# Designing a minibinder against a Bacillaceae ribonuclease H family protein

A phenylalanine ends the chain of our target, a ribonuclease H family protein from Bacillaceae. It sits on a loop with a nearby methionine, next to a helix bearing both charged and hydrophobic side chains. The binder is a 93-residue helical miniprotein. All structures and binding effects described here come from computation, and none was measured in a laboratory.

Target sequence: MKELTIYLDGACSGNPGPGGWAAIIVNKEDGKEVALSSYIKESTNNRMHLFACIEVLKKLKEEHKITLFCCSKYIVDCFVNSWHVRWIQKGWKNAKGKRIENQDLWMELLELIQHHEIQFLFIGADGNNPYIEECDRLAKLAIQQQCDLNIDVHSMAKLF

Starting binder: DDEIDQQIAELRRRAKTPRLRELAAELARAVREYRRVLRSGAGGDDRDREAAAERLGEVFRRLLEESRGDPELRRETKQLLYTIVAERRRQLQ

The binder's second and third helices meet the terminal Phe160, while its fourth runs from the target's Glu134 and Arg137 toward Leu149 and the tail. Every change is in the binder. Residues numbered above 93 belong to the target, as do Ile24, Glu33 and Ala35. Each design is compared with the working design, the best so far, which is initially the starting binder.

## F60I/R74F/Y82I

F60I/R74F/Y82I is a much poorer predicted binder, with no reliable placement on the target. In the working design, Phe60 lies against Met156 and Phe160, Arg74 pairs with the target's Glu33, and Tyr82 covers Ala35, Leu138 and Ile151 while hydrogen-bonding to Glu134. The replacements cannot make either polar interaction, but no single change can be blamed.

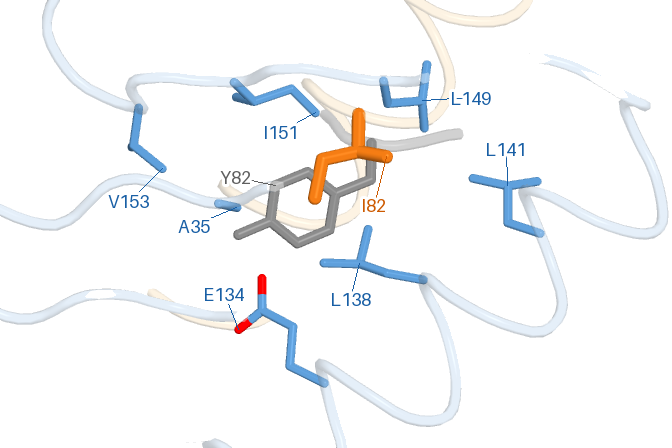
Y82I beside target Ala35, Glu134, Leu138 and Ile151, with the old side chain gray, the new one orange and target residues blue. Here and below, any dashes link polar atoms that lie close in one sampled model; some don't hold up in repeat predictions, and the text doesn't count them.

## R49K/L56R/Y82W

With R49K/L56R/Y82W, predicted affinity decreases sharply and the binding mode becomes uncertain. Arg49 in helix 3 had hydrogen-bonded to the backbone of Phe160, and Leu56 had rested against that residue. Arginine at 56 brings charge to a hydrophobic contact, while tryptophan at 82 adds bulk and lacks tyrosine's hydroxyl; either could contribute.

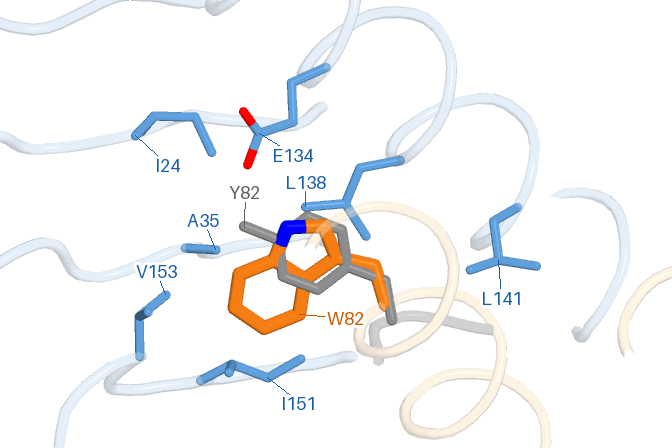
Y82W, laid onto the working design's pose, with target Ala35, Glu134, Leu138 and Ile151.

## L56N/F60L/E87D

L56N/F60L/E87D is a poorer predicted binder. Asn56 gives up the Phe160 contact, Leu60 keeps Phe160 but loses Met156, and Asp87 drops a marginal contact with Gln145. The binder's Tyr34 and Val85 also lose contacts with the tail. Arg75 newly reaches Pro130 and Lys78 reaches Val153, apparently too little to offset the thinner hydrophobic cover.

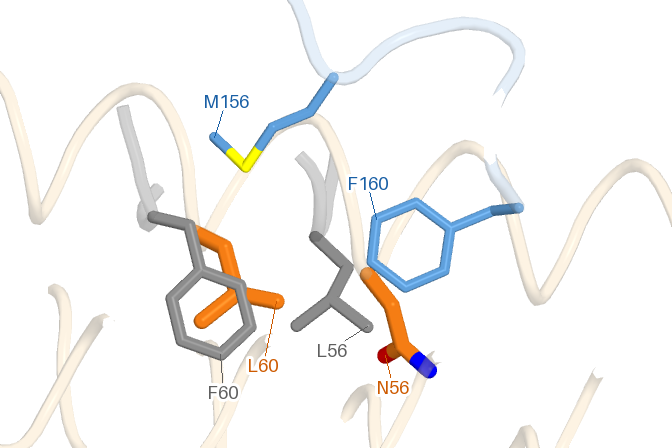
F60L and L56N beside target Met156 and Phe160.

## Y34F/F60G/L81F

Y34F/F60G/L81F is predicted to be very damaging, and no dependable complex emerges. All three original residues touch Phe160, each from a different helix, and Phe60 and Leu81 also touch Met156. Glycine removes a whole ring and may weaken helix 3, while Phe81 may crowd its neighbors. These effects cannot be separated here.

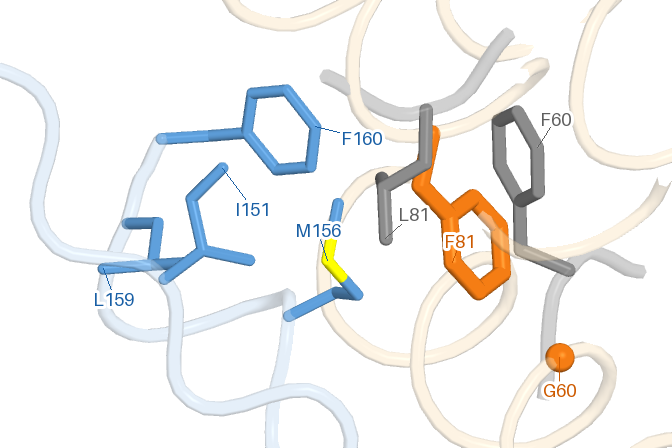
L81F and F60G with target Ile151, Met156, Leu159 and Phe160.

## A53F/G57F/E76D

Predicted affinity falls steeply for A53F/G57F/E76D, which finds no settled position. Ala53 touches Phe160 and Gly57 only grazes Met156 and Phe160, so two new rings on this face of helix 3 may leave the tail too little room. Aspartate also shortens the side chain through which Glu76 pairs with Arg137.

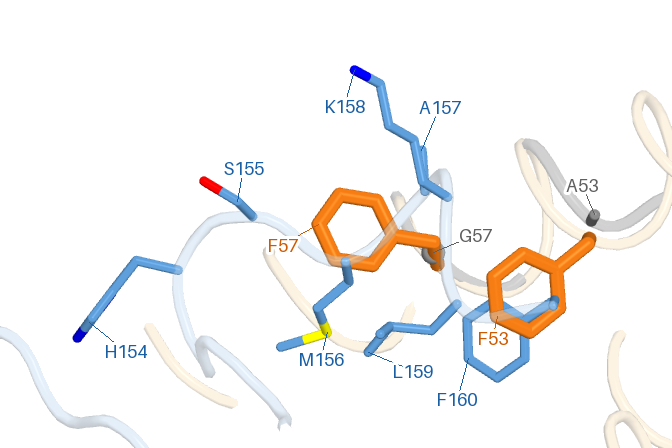
G57F and A53F, laid onto the working design's pose, with target residues His154 through Phe160.

## A53Y/E76Y/K78S

A53Y/E76Y/K78S is a far poorer predicted binder, again without a trustworthy pose. Position 53 receives another large ring next to Phe160. In helix 4, the changes remove the charges behind Glu76's salt bridge to Arg137 and Lys78's bridges to the target's Glu33 and Glu134. Crowding and lost charge pairing are both plausible causes.

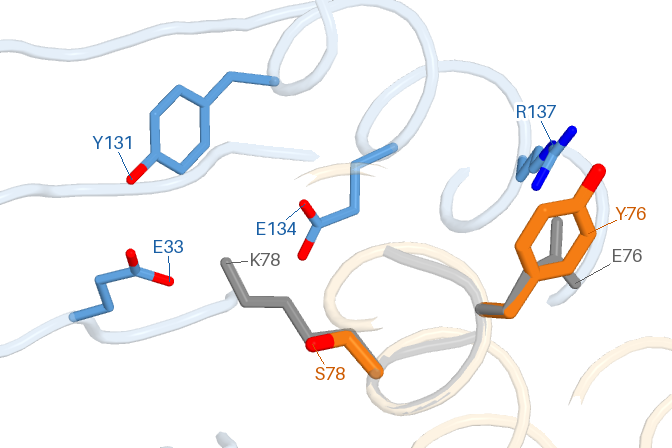
K78S and E76Y, laid onto the working design's pose, with target Glu33, Tyr131, Glu134 and Arg137.

## F60W

F60W alone is predicted to be severely damaging. Phe60 sits against both Met156 and Phe160, yet with tryptophan the binder cannot be placed with confidence. Aromatic character is evidently not enough; the larger indole probably fits poorly between the helix and the tail.

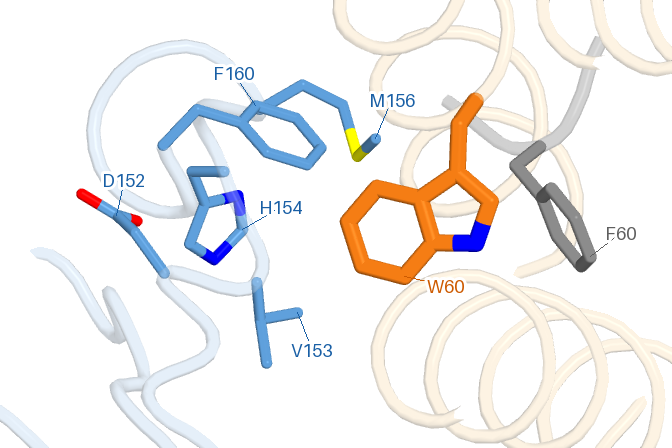
F60W with target Val153, His154, Met156 and Phe160.

## L64A

L64A causes a large decrease in predicted affinity and leaves the pose unresolved. Leu64, a turn beyond Phe60, contacts only Met156, which alanine may be too short to reach. So large an effect from a modest contact suggests that the leucine also supports the binder's own helical bundle.

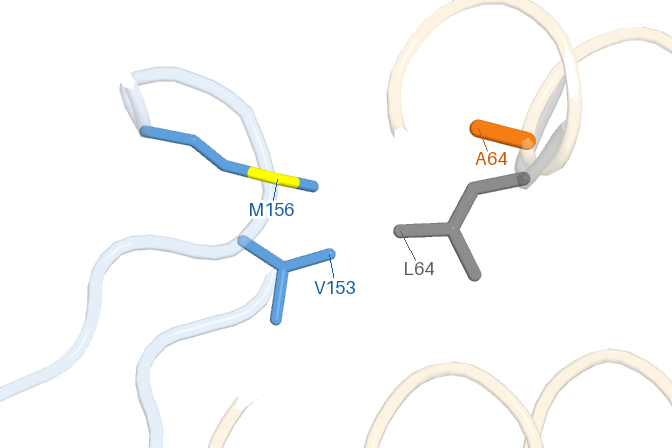
L64A, laid onto the working design's pose, with target Val153 and Met156.

## R75F

R75F is a much better predicted binder. Arg75, early in helix 4, had placed a positive charge close to the target's Arg137. Phenylalanine instead lies against Glu133, Glu134 and Arg137, presumably along the nonpolar parts of their side chains. Tyr82 loses its packing against Glu134 but retains the hydrogen bond. The gain likely combines relief of repulsion with new surface contact, and this becomes the working design.

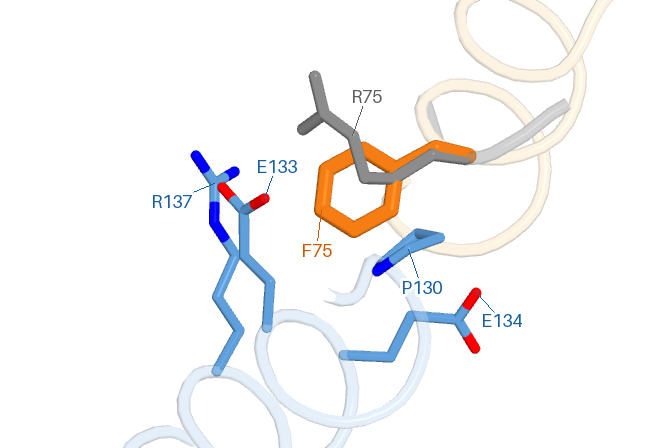
R75F with target Pro130, Glu133, Glu134 and Arg137.

## L56K/F60A/Y82I

Adding L56K/F60A/Y82I is predicted to be highly damaging, with no convincing docked arrangement. Lysine puts charge where Leu56 meets Phe160, alanine strips away the ring against Met156 and Phe160, and isoleucine cannot supply Tyr82's hydrogen bond to Glu134. Both ends of the hydrophobic surface are altered together.

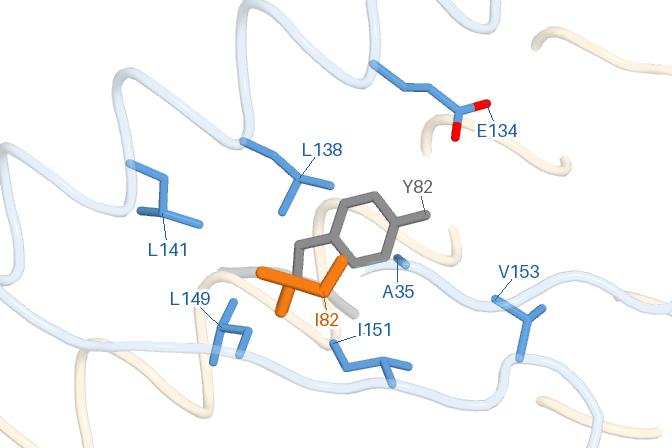
Y82I, laid onto the working design's pose, with target Ala35, Glu134, Leu138 and Ile151.

## F60M

For F60M, predicted affinity decreases greatly. Met60 still reaches Met156 but no longer touches Phe160, and the binder's Gln93 loses a hydrogen bond to the backbone of Gln146. Taken with F60W, this suggests that position 60 needs phenylalanine's particular size and flat shape to engage both tail residues.

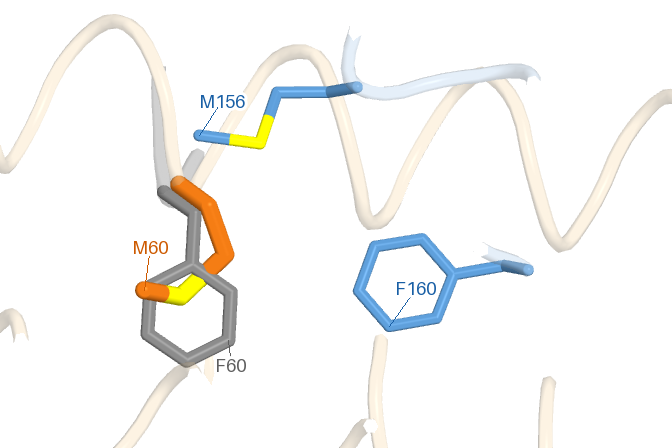
F60M beside target Met156 and Phe160.

## Y34V/K78D/V85L

Y34V/K78D/V85L is a much poorer predicted binder whose placement is uncertain. Valine removes the ring that meets Phe160, and leucine enlarges a side chain fitted among Leu149, Ile151 and Phe160. Asp78 reverses the charge facing the target's Glu33 and Glu134, probably turning attraction into repulsion, though its share of the loss is unknown.

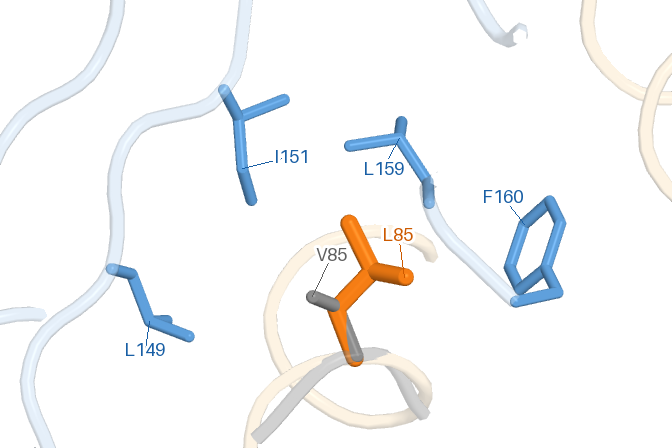
V85L, laid onto the working design's pose, with target Leu149, Ile151, Leu159 and Phe160.

## Y34D

Y34D by itself lowers predicted affinity substantially. Tyr34 in helix 2 rests against Phe160, whereas aspartate makes no lasting target contact. Further away, Arg89 loses Cys147 and Gln93 loses its bond to Gln146. A short, charged side chain seems a poor substitute for a ring beside the terminal phenylalanine.

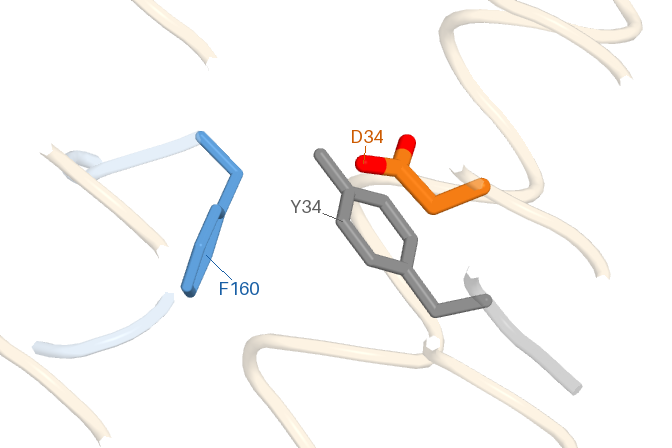
Y34D beside target Phe160.

## L81I

L81I is predicted to be damaging. Leu81 in helix 4 touches both Met156 and Phe160, but isoleucine keeps only Met156. The two side chains are equal in size and similarly hydrophobic, so branching closer to the backbone probably costs the reach to Phe160.

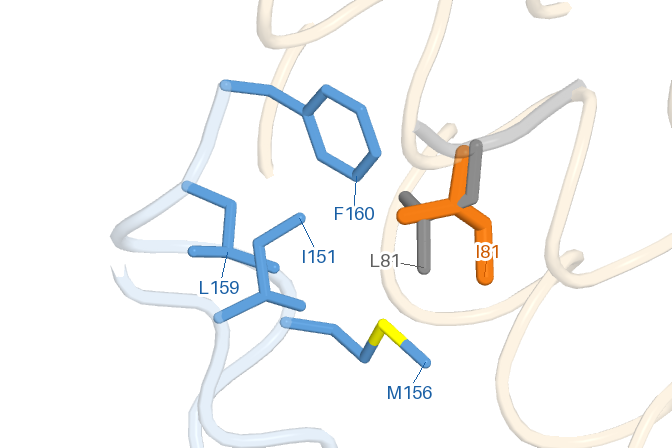
L81I with target Ile151, Met156, Leu159 and Phe160.

## G57S/F60W/Y82I

Predicted affinity drops heavily with G57S/F60W/Y82I, and no pose can be relied on. Serine adds a polar group where Gly57 skims the tail, and Ile82 lacks the hydroxyl that bonds to Glu134. F60W was already very damaging alone in the starting binder's predictions, so little can be learned about its companions.

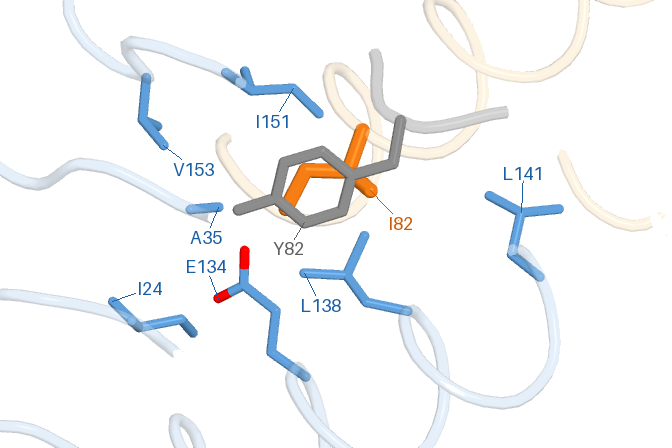
Y82I with target Ile24, Ala35, Glu134, Leu138 and Ile151.

## Y34F/A53G/R74Y

Y34F/A53G/R74Y is predicted to be strongly advantageous. Phe34 preserves the Phe160 contact without a hydroxyl, while Gly53 only brushes that residue. Tyr74 trades arginine's salt bridge to the target's Glu33 for packing and hydrogen bonds with both Glu33 and His154. The binder's Arg68 also bonds to His154, and Phe75 shifts from Glu133 and Arg137 toward Pro130 and Tyr131.

The new interactions around His154 are an appealing explanation, but none of these changes is tested alone. All three pass into the working design.

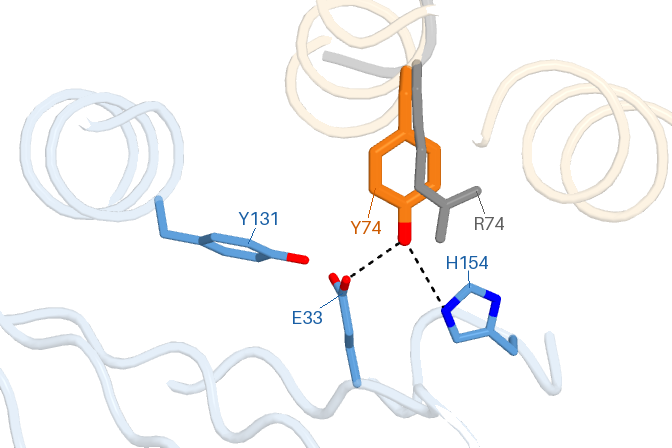
R74Y with target Glu33, Tyr131 and His154.

## L64N/R68N/R89A

L64N/R68N/R89A is a far poorer predicted binder. Leu64, now only lightly touching Val153 and Met156, becomes an asparagine that grazes His154. Asn68 loses the hydrogen bond to His154, and Ala89 keeps Cys147 but loses the bond to the Leu159 backbone. The Glu76 salt bridge to Arg137 also disappears. Lost polar contacts may contribute, as may a weakened bundle at position 64.

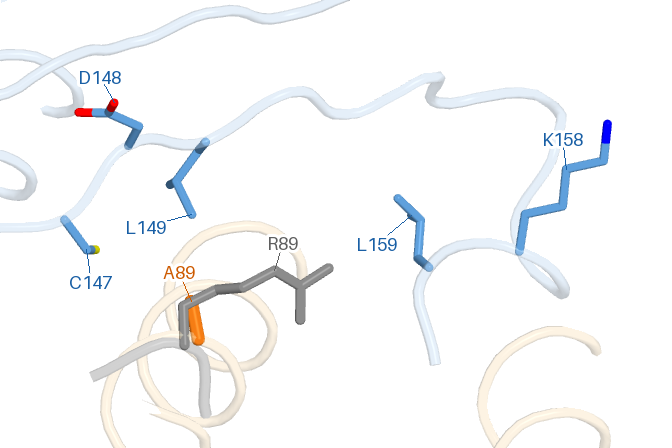
R89A with target Cys147, Asp148, Leu149 and Leu159.

## A42E/R88K/R89V

A42E/R88K/R89V is predicted to be tolerated, with essentially no change. Loop position 42 stays clear of the target. Val89 retains only faint contact with Cys147 and Leu149 and loses the bond to the Leu159 backbone. Lys88, replacing an arginine with no stable contact, takes over that bond and touches Phe160. This apparent compensation brings no net gain, so the working design is kept.

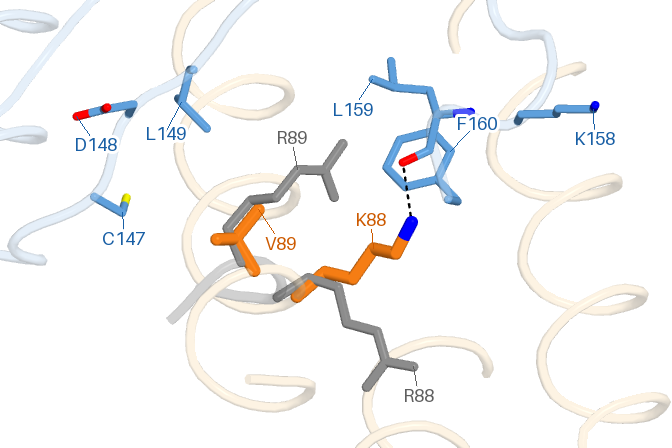
R89V and R88K with target Cys147, Leu149, Leu159 and Phe160.

## The final design

The best design carries Y34F/A53G/R74Y/R75F. It is a much better predicted binder than the start, and its interface is modelled with confidence.

Final binder: DDEIDQQIAELRRRAKTPRLRELAAELARAVREFRRVLRSGAGGDDRDREAAGERLGEVFRRLLEESRGDPELYFETKQLLYTIVAERRRQLQ

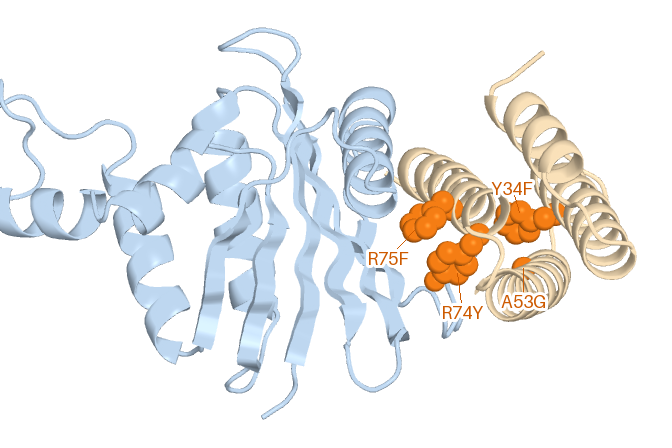
The final complex, with the target pale blue, the binder pale orange and side chains that differ from the start as orange spheres.

## What this target wants from a binder

The predictions favor a closely fitted hydrophobic cradle for the target's Met156 and Phe160. Single changes support phenylalanine at binder position 60, leucine at 64 and 81, and a ring rather than aspartate at 34. Leu56, Ile84 and Val85 complete the cradle. Positions 53 and 57 seem best kept small, although that evidence comes from combined changes.

Along the target's helix, the clearest predicted gain comes from phenylalanine in place of arginine at binder position 75. The best model also has Glu76 paired with Arg137, Lys78 with the target's Glu33 and Glu134, and Tyr82 spanning the hydrophobic patch while bonding to Glu134. Tyr74 and Arg68 engage His154, and a basic side chain at 88 or 89 can bond to the Leu159 backbone. The individual worth of these contacts remains untested.

The predictions argue against positive charge at 75 beside Arg137, polar or charged replacements in the cradle, and even conservative changes of shape at 60 and 81.